Researcher: The target is a YolD-like family protein from a Bacillota bacterium: MRERGMLKWAPYKSLEQQADYLARMEYERNKIPRPRMSEDKAEEINEILSNYKGETIIAKYWHDGYIYTIHGKIKEISSIYKYIKIEEIEIPFAKLTNLDYEN
The starting nanobody, numbered sequentially along its chain, is: QVQLQESGGGLVQAGGSLRLSCAVSGITISPYIMYWYRQAPGKQRELVAIIYRRTTTYYADSAKGRFTISRDNTKNTVYLQMDNLKPEDTAVYYCNAGRIIVEYWGQGTQVTVSS

The two are predicted to dock like this:
Amino acid sequence: MRERGMLKWAPYKSLEQQADYLARMEYERNKIPRPRMSEDKAEEINEILSNYKGETIIAKYWHDGYIYTIHGKIKEISSIYKYIKIEEIEIPFAKLTNLDYEN
Amino acid sequence: QVQLQESGGGLVQAGGSLRLSCAVSGITISPYIMYWYRQAPGKQRELVAIIYRRTTTYYADSAKGRFTISRDNTKNTVYLQMDNLKPEDTAVYYCNAGRIIVEYWGQGTQVTVSS
């Protein structure tokens, strides 16, 4: 938890600025490193991508400390640039953490 | 365990040639797309060339017409023939095997081109 008690002893930003600062600290503190992927999970994801026939996918990916989920059809799989594209989001292969079919 | 071992780097005069090899153990390369990357000091790693599972290739603009990637699946080895070398080709060259999200990297081999 961050320090609110410091308000009395230091030059201070407005309460709005202090709340923004505290929110940013919490955002940074909650970041996780990119998860390692087991060999089995990597092969599962590879099977979905290798056999892709236009199904709707639930993709999870890591970006800047957080895991995000996106739903959609894969518009592009690029072996040159090593990403998949779902909706307007390009997800690098290295940042993928899971793929599932939506059902 | 999977290992990609690059070799064939070294010091060469501008205009010269080198042939890099990437010997792979622990997997067979046949279902893999094979890549060469390079990284010069202080620069980001950049793609140089790709050879797909059969014969299709791709070259970065800096490599077109001078470099040739090839593969020999029976020897489990990938090659990069580099001709008409320039000082700006000086870098550590890395081999990479990719099958969509499954990938492996080599440790790199130094290429130094003197003017």
Where do they meet?

Modeller: The nanobody's CDR3 lies against a target helix bearing Ala42, Glu43 and Asn46, with Phe93 nearby. CDR1 and CDR2 meet the target's Ser79, Ile80 and Lys82. All structures and binding changes here come from a model's predictions, not from measurements.

Researcher: The first round is Tyr35→Thr, in CDR1. What happens?

Modeller: Computed binding falls sharply. Tyrosine hydrogen-bonds to the backbone of target Ser79 and rests against Lys82. Threonine probably cannot reach that far, and no reliable complex emerges.

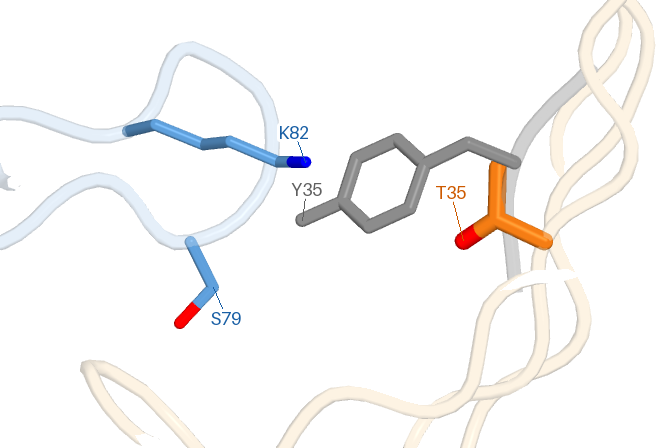
Tyr35→Thr beside target Ser79 and Lys82, with the old side chain gray, the new one orange and target residues blue. Dashes in these pictures mark polar contacts in a single prediction; the text goes by what most predictions agree on, which may be fewer bonds.

Researcher: And Val102→Tyr, in CDR3?

Modeller: Computed binding goes down. Valine touches target Ala42, while tyrosine also reaches Asn46 and hydrogen-bonds to Glu39 and Glu43. The extra contacts don't explain the decline, though the ring may be too bulky here.

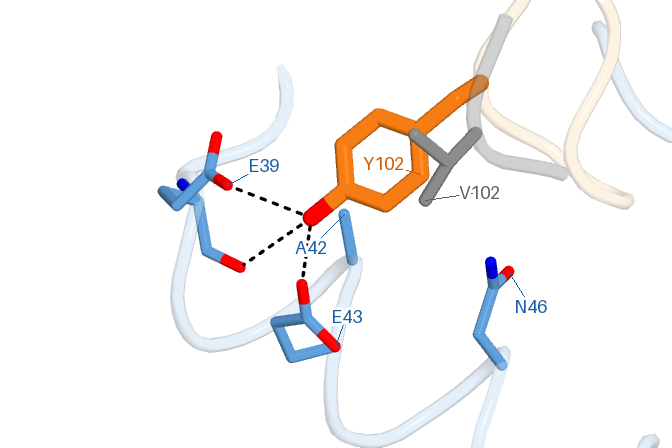
Val102→Tyr with target Glu39, Ala42, Glu43 and Asn46.

Researcher: What about Asn96→Gln, at the base of CDR3?

Modeller: It lowers computed binding. Both amides hydrogen-bond to target Lys82, so the longer side chain may simply fit less comfortably.

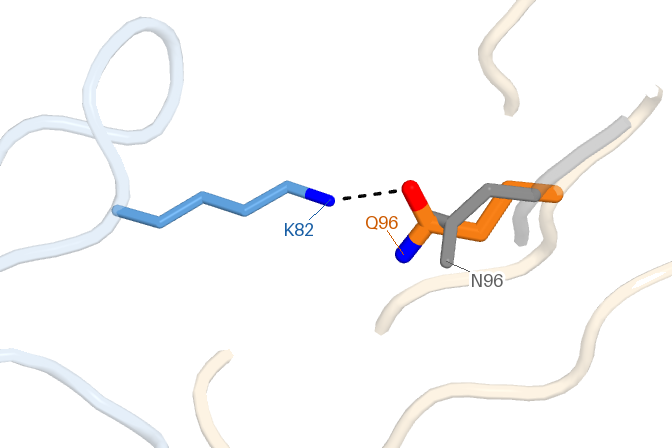
Asn96→Gln beside target Lys82.

Researcher: And Asn96→Phe?

Modeller: Computed binding drops steeply, leaving no dependable pose. Phenylalanine is larger still and cannot accept the hydrogen bond from target Lys82.

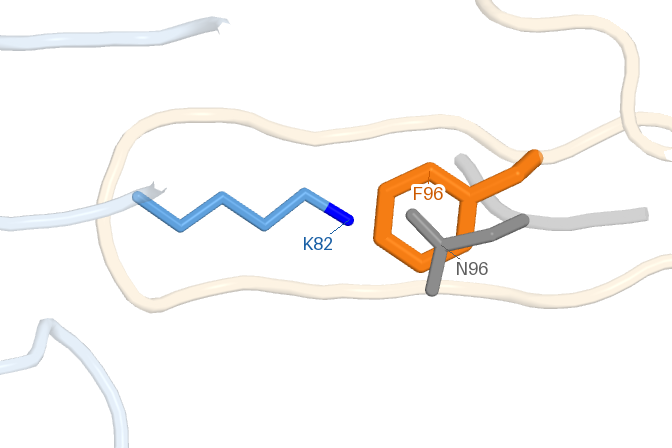
Asn96→Phe beside target Lys82.

Researcher: How do Ile50→Leu, Arg99→Gln and Glu103→Gln fare together?

Modeller: Computed binding goes far down, and the nanobody's placement becomes uncertain. The CDR2 isoleucine touches target Ile80, while the CDR3 arginine and glutamate form salt bridges with target Glu43 and Lys82. Losing both charges is a plausible cause, but no change is isolated.

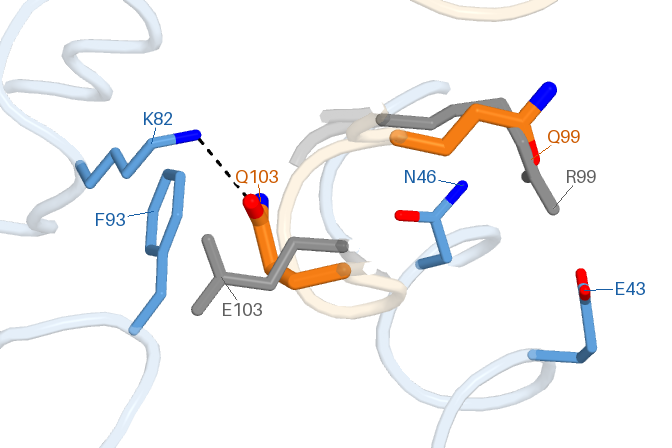
Arg99→Gln and Glu103→Gln with target Glu43, Asn46, Lys82 and Phe93.

Researcher: What comes of Thr55→Gly, Gly98→Ala and Ile100→Leu?

Modeller: Computed binding goes up, and this becomes the running best. CDR2 position 55 has no lasting contact either way. In CDR3, the alanine grazes target Lys82, and leucine keeps isoleucine's contacts with target Leu49, Ser50 and Phe93. A firmer loop or a snugger fit could help, but the credit cannot be divided.

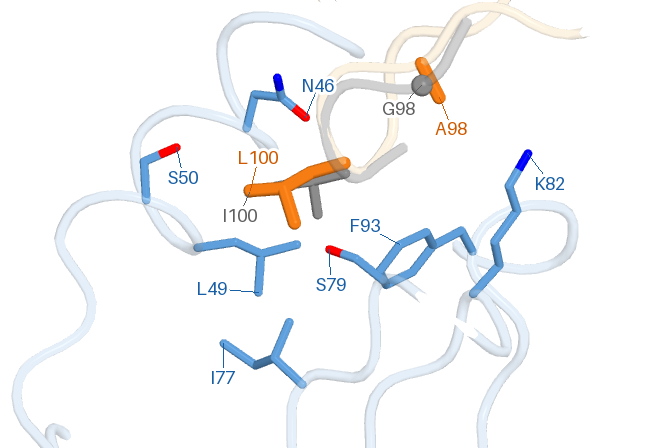
Ile100→Leu and Gly98→Ala among target Leu49, Ser50, Lys82 and Phe93.

Researcher: Next is Ile101→Val, in CDR3.

Modeller: Computed binding rises, so valine is kept. It retains the contacts with target Ala42, Ile45 and Phe93 and the backbone hydrogen bond to Asn46, while trading Leu49 for Met37. Elsewhere, nanobody Ile33 meets target Ser79, and nanobody Tyr35 and Tyr52 engage target Ile80 as nanobody Ile50 leaves it. The smaller side chain may let the binder settle differently in this hydrophobic patch.

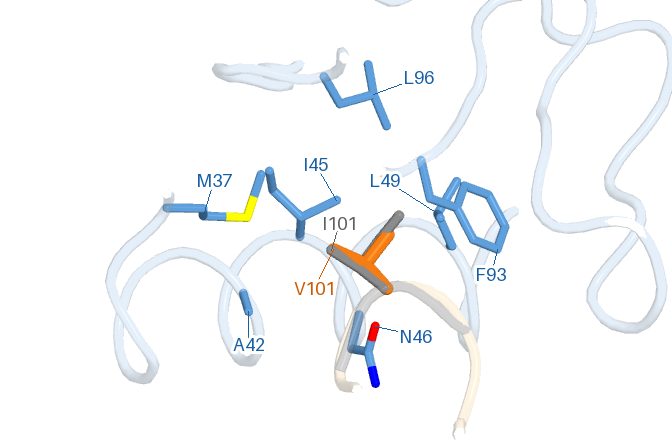
Ile101→Val among target Met37, Ala42, Ile45, Leu49 and Phe93.

Researcher: What does Arg99→Tyr do?

Modeller: It brings a large fall in computed binding. The backbone hydrogen bond to target Asn46 survives, but the salt bridge to Glu43 goes, as does nanobody Tyr104's hydrogen bond to target Glu39. This acidic stretch of helix seems to want a positive partner.

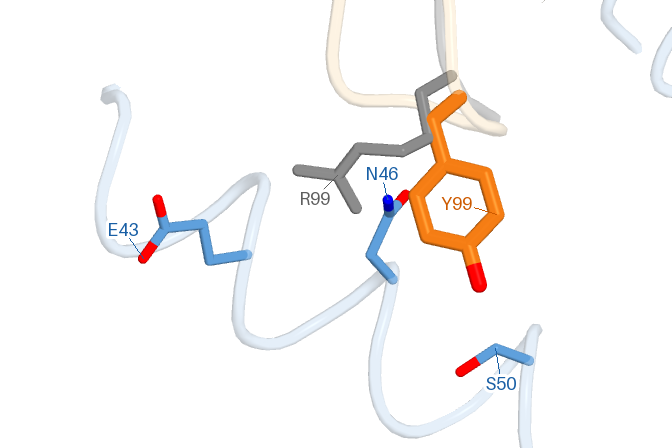
Arg99→Tyr with target Glu43, Asn46 and Ser50.

Researcher: And the combination of Tyr35→Gln, Asn96→Gln and Leu100→Glu?

Modeller: Computed binding plunges, with no trustworthy arrangement predicted. The tyrosine that bonds to the target backbone is gone, the amide facing target Lys82 is lengthened, and a charge replaces the leucine against target Phe93. All three could contribute.

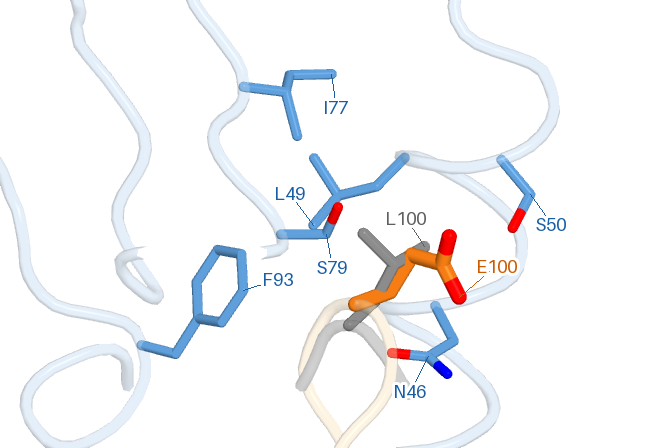
Leu100→Glu, laid onto the earlier design's pose, near target Asn46, Ser50, Ser79 and Phe93.

Researcher: How about Val102→Phe?

Modeller: Down goes computed binding. Phenylalanine keeps valine's contacts with target Ala42 and Glu43 and adds Asn46, but nanobody Tyr104 loses its bond to target Glu39. As with tyrosine, a ring appears to suit this spot less well than valine.

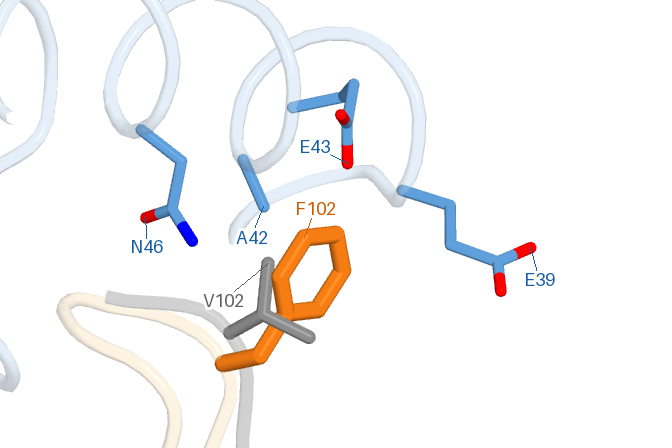
Val102→Phe with target Glu39, Ala42, Glu43 and Asn46.

Researcher: What follows from Tyr35→Glu, Tyr52→Phe and Val102→Ile?

Modeller: Computed binding declines. Glutamate forms a salt bridge with target Lys82 but gives up tyrosine's hydrogen bonds to the Ser79 and Ile80 backbone. In CDR2, phenylalanine touches target Ile80 as tyrosine did, and the CDR3 isoleucine adds contact with target Asn46. The lost bonds may matter most, but this round cannot separate the changes.

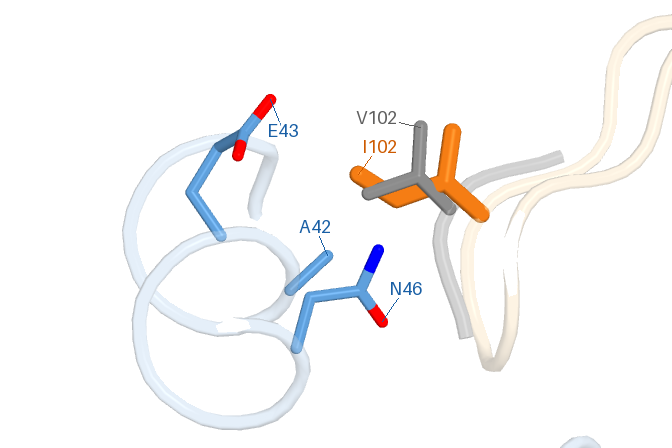
Val102→Ile with target Ala42, Glu43 and Asn46.

Researcher: And Tyr52→Asp?

Modeller: Computed binding climbs sharply, giving a new running best. Tyrosine lies against target Ile80, whereas aspartate only brushes it. Nanobody Tyr35 and Ile50 now pack against that isoleucine, and Ile50 also reaches target Tyr81. Removing the ring probably lets these neighbours close in, though a role for the charge remains possible.

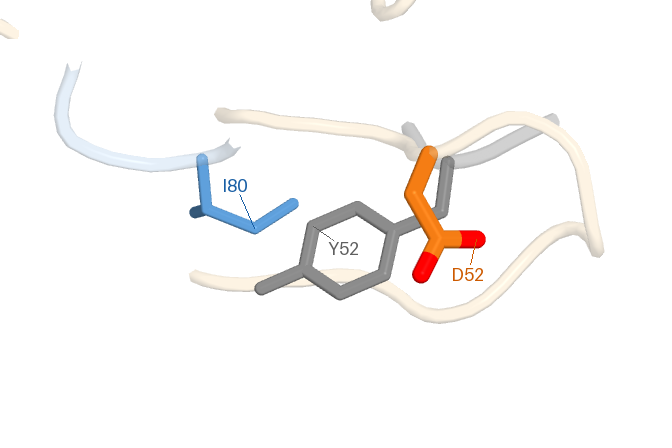
Tyr52→Asp beside target Ile80.

Researcher: What about Leu100→Ala?

Modeller: Computed binding is much lower. Leucine spans target Asn46, Ser50, Ser79 and Phe93, but alanine reaches only Phe93. A methyl group seems too small to fill the space between the target's helix and loop.

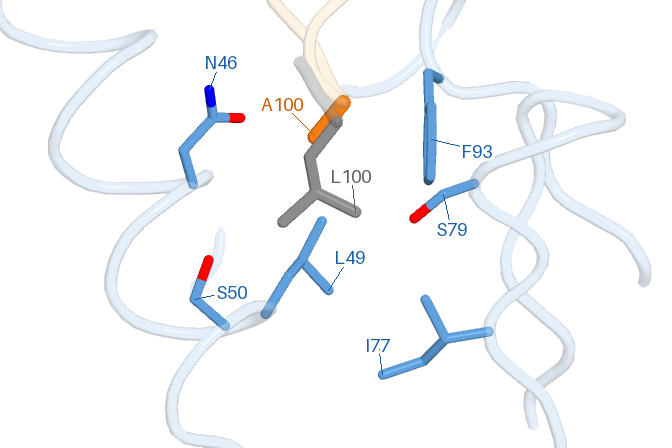
Leu100→Ala among target Asn46, Ser50, Ser79 and Phe93.

Researcher: And Tyr35→Gln on its own?

Modeller: A steep drop in computed binding follows. Glutamine only skims target Lys82, losing tyrosine's packing against Ile80 and its backbone hydrogen bonds to Ser79 and Ile80. Nanobody Asn96 also lets go of target Lys82. Polarity alone apparently cannot replace the ring and its hydroxyl.

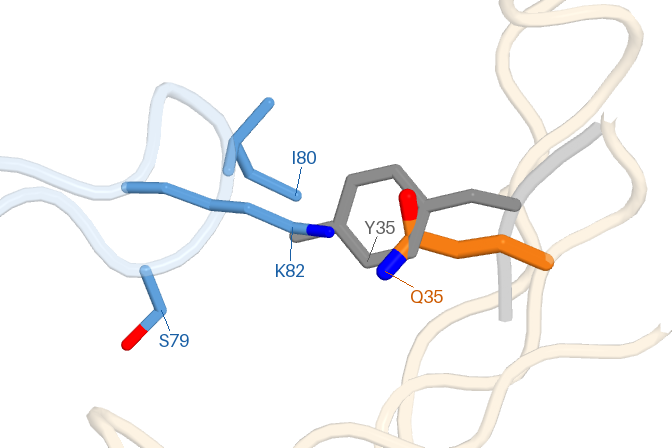
Tyr35→Gln with target Ser79, Ile80 and Lys82.

Researcher: How does Tyr104→Glu, at the end of CDR3, turn out?

Modeller: Computed binding holds about level, and the tyrosine stays. Its hydrogen bond to target Glu39 gives way to two negative charges sitting close together. That this costs so little suggests a peripheral contact.

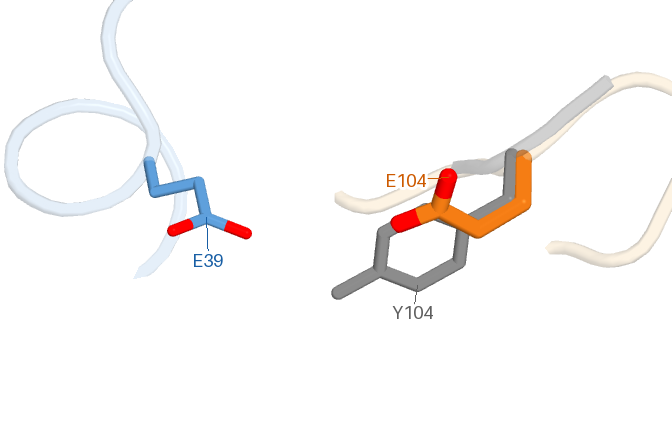
Tyr104→Glu beside target Glu39.

Researcher: And Ala98→Asp?

Modeller: Computed binding goes down heavily, and no convincing pose remains. Alanine only just reaches target Lys82. An acid might be expected to pair with that lysine, but there may be too little room or water for it.

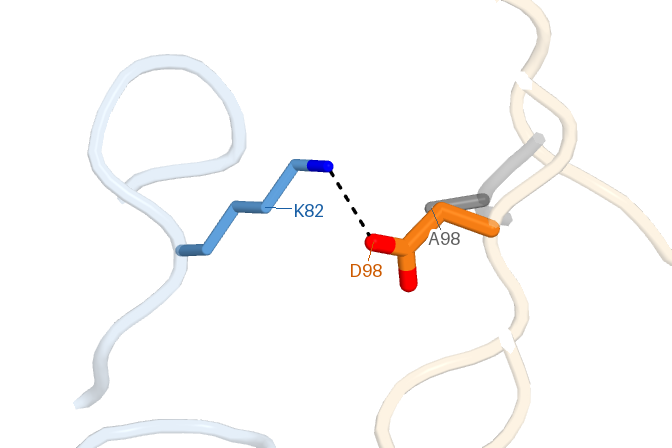
Ala98→Asp beside target Lys82.

Researcher: What do Tyr35→His, Tyr58→Arg and Val102→Arg give?

Modeller: They send computed binding far down. Histidine keeps the hydrogen bond to target Ile80's backbone but loses the one to Ser79. Arg58, in CDR2, touches target Ile80 as tyrosine did. Arg102 swaps valine's packing for salt bridges with target Glu39 and Glu43, while nanobody Arg99 loses its own bridge to Glu43. The arginines may compete, though no single change can be blamed.

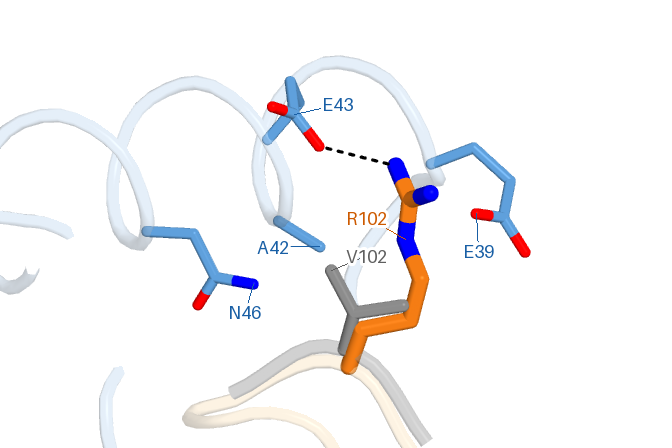
Val102→Arg with target Glu39, Ala42, Glu43 and Asn46.

Researcher: Which design comes out best overall?

Modeller: The one carrying Tyr52→Asp, Thr55→Gly, Gly98→Ala, Ile100→Leu and Ile101→Val. Its computed binding is far above the start's, with a confidently predicted interface. Its sequence is: QVQLQESGGGLVQAGGSLRLSCAVSGITISPYIMYWYRQAPGKQRELVAIIDRRGTTYYADSAKGRFTISRDNTKNTVYLQMDNLKPEDTAVYYCNAARLVVEYWGQGTQVTVSS

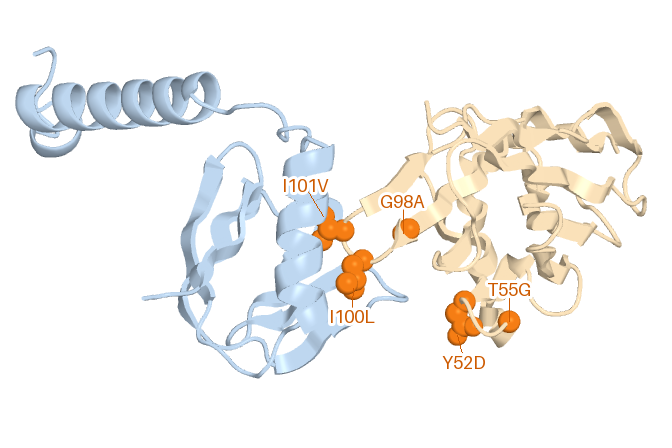
The final complex, with the target pale blue, the binder pale orange and side chains that differ from the start as orange spheres.

Researcher: So what does this target want from a binder?

Modeller: The predictions favor a close hydrophobic fit flanked by polar anchors. In CDR3, that means Leu100 and Val101 against the target patch around Phe93, a compact Val102 on the helix, and Arg99 paired with target Glu43. At the target's Ser79–Ile80 loop, they favor Tyr35 bonding to the backbone and a short aspartate at nanobody position 52. Target Lys82 is met by nanobody Asn96, Tyr37 and Glu103, although only the asparagine is varied alone.

They disfavor replacing the nanobody's Tyr35 or Arg99, enlarging Asn96, shrinking Leu100 to alanine, and putting aspartate at 98 or a ring at 102. Added contacts do not by themselves raise computed binding, and a smaller side chain can do better when its neighbours gain a closer fit.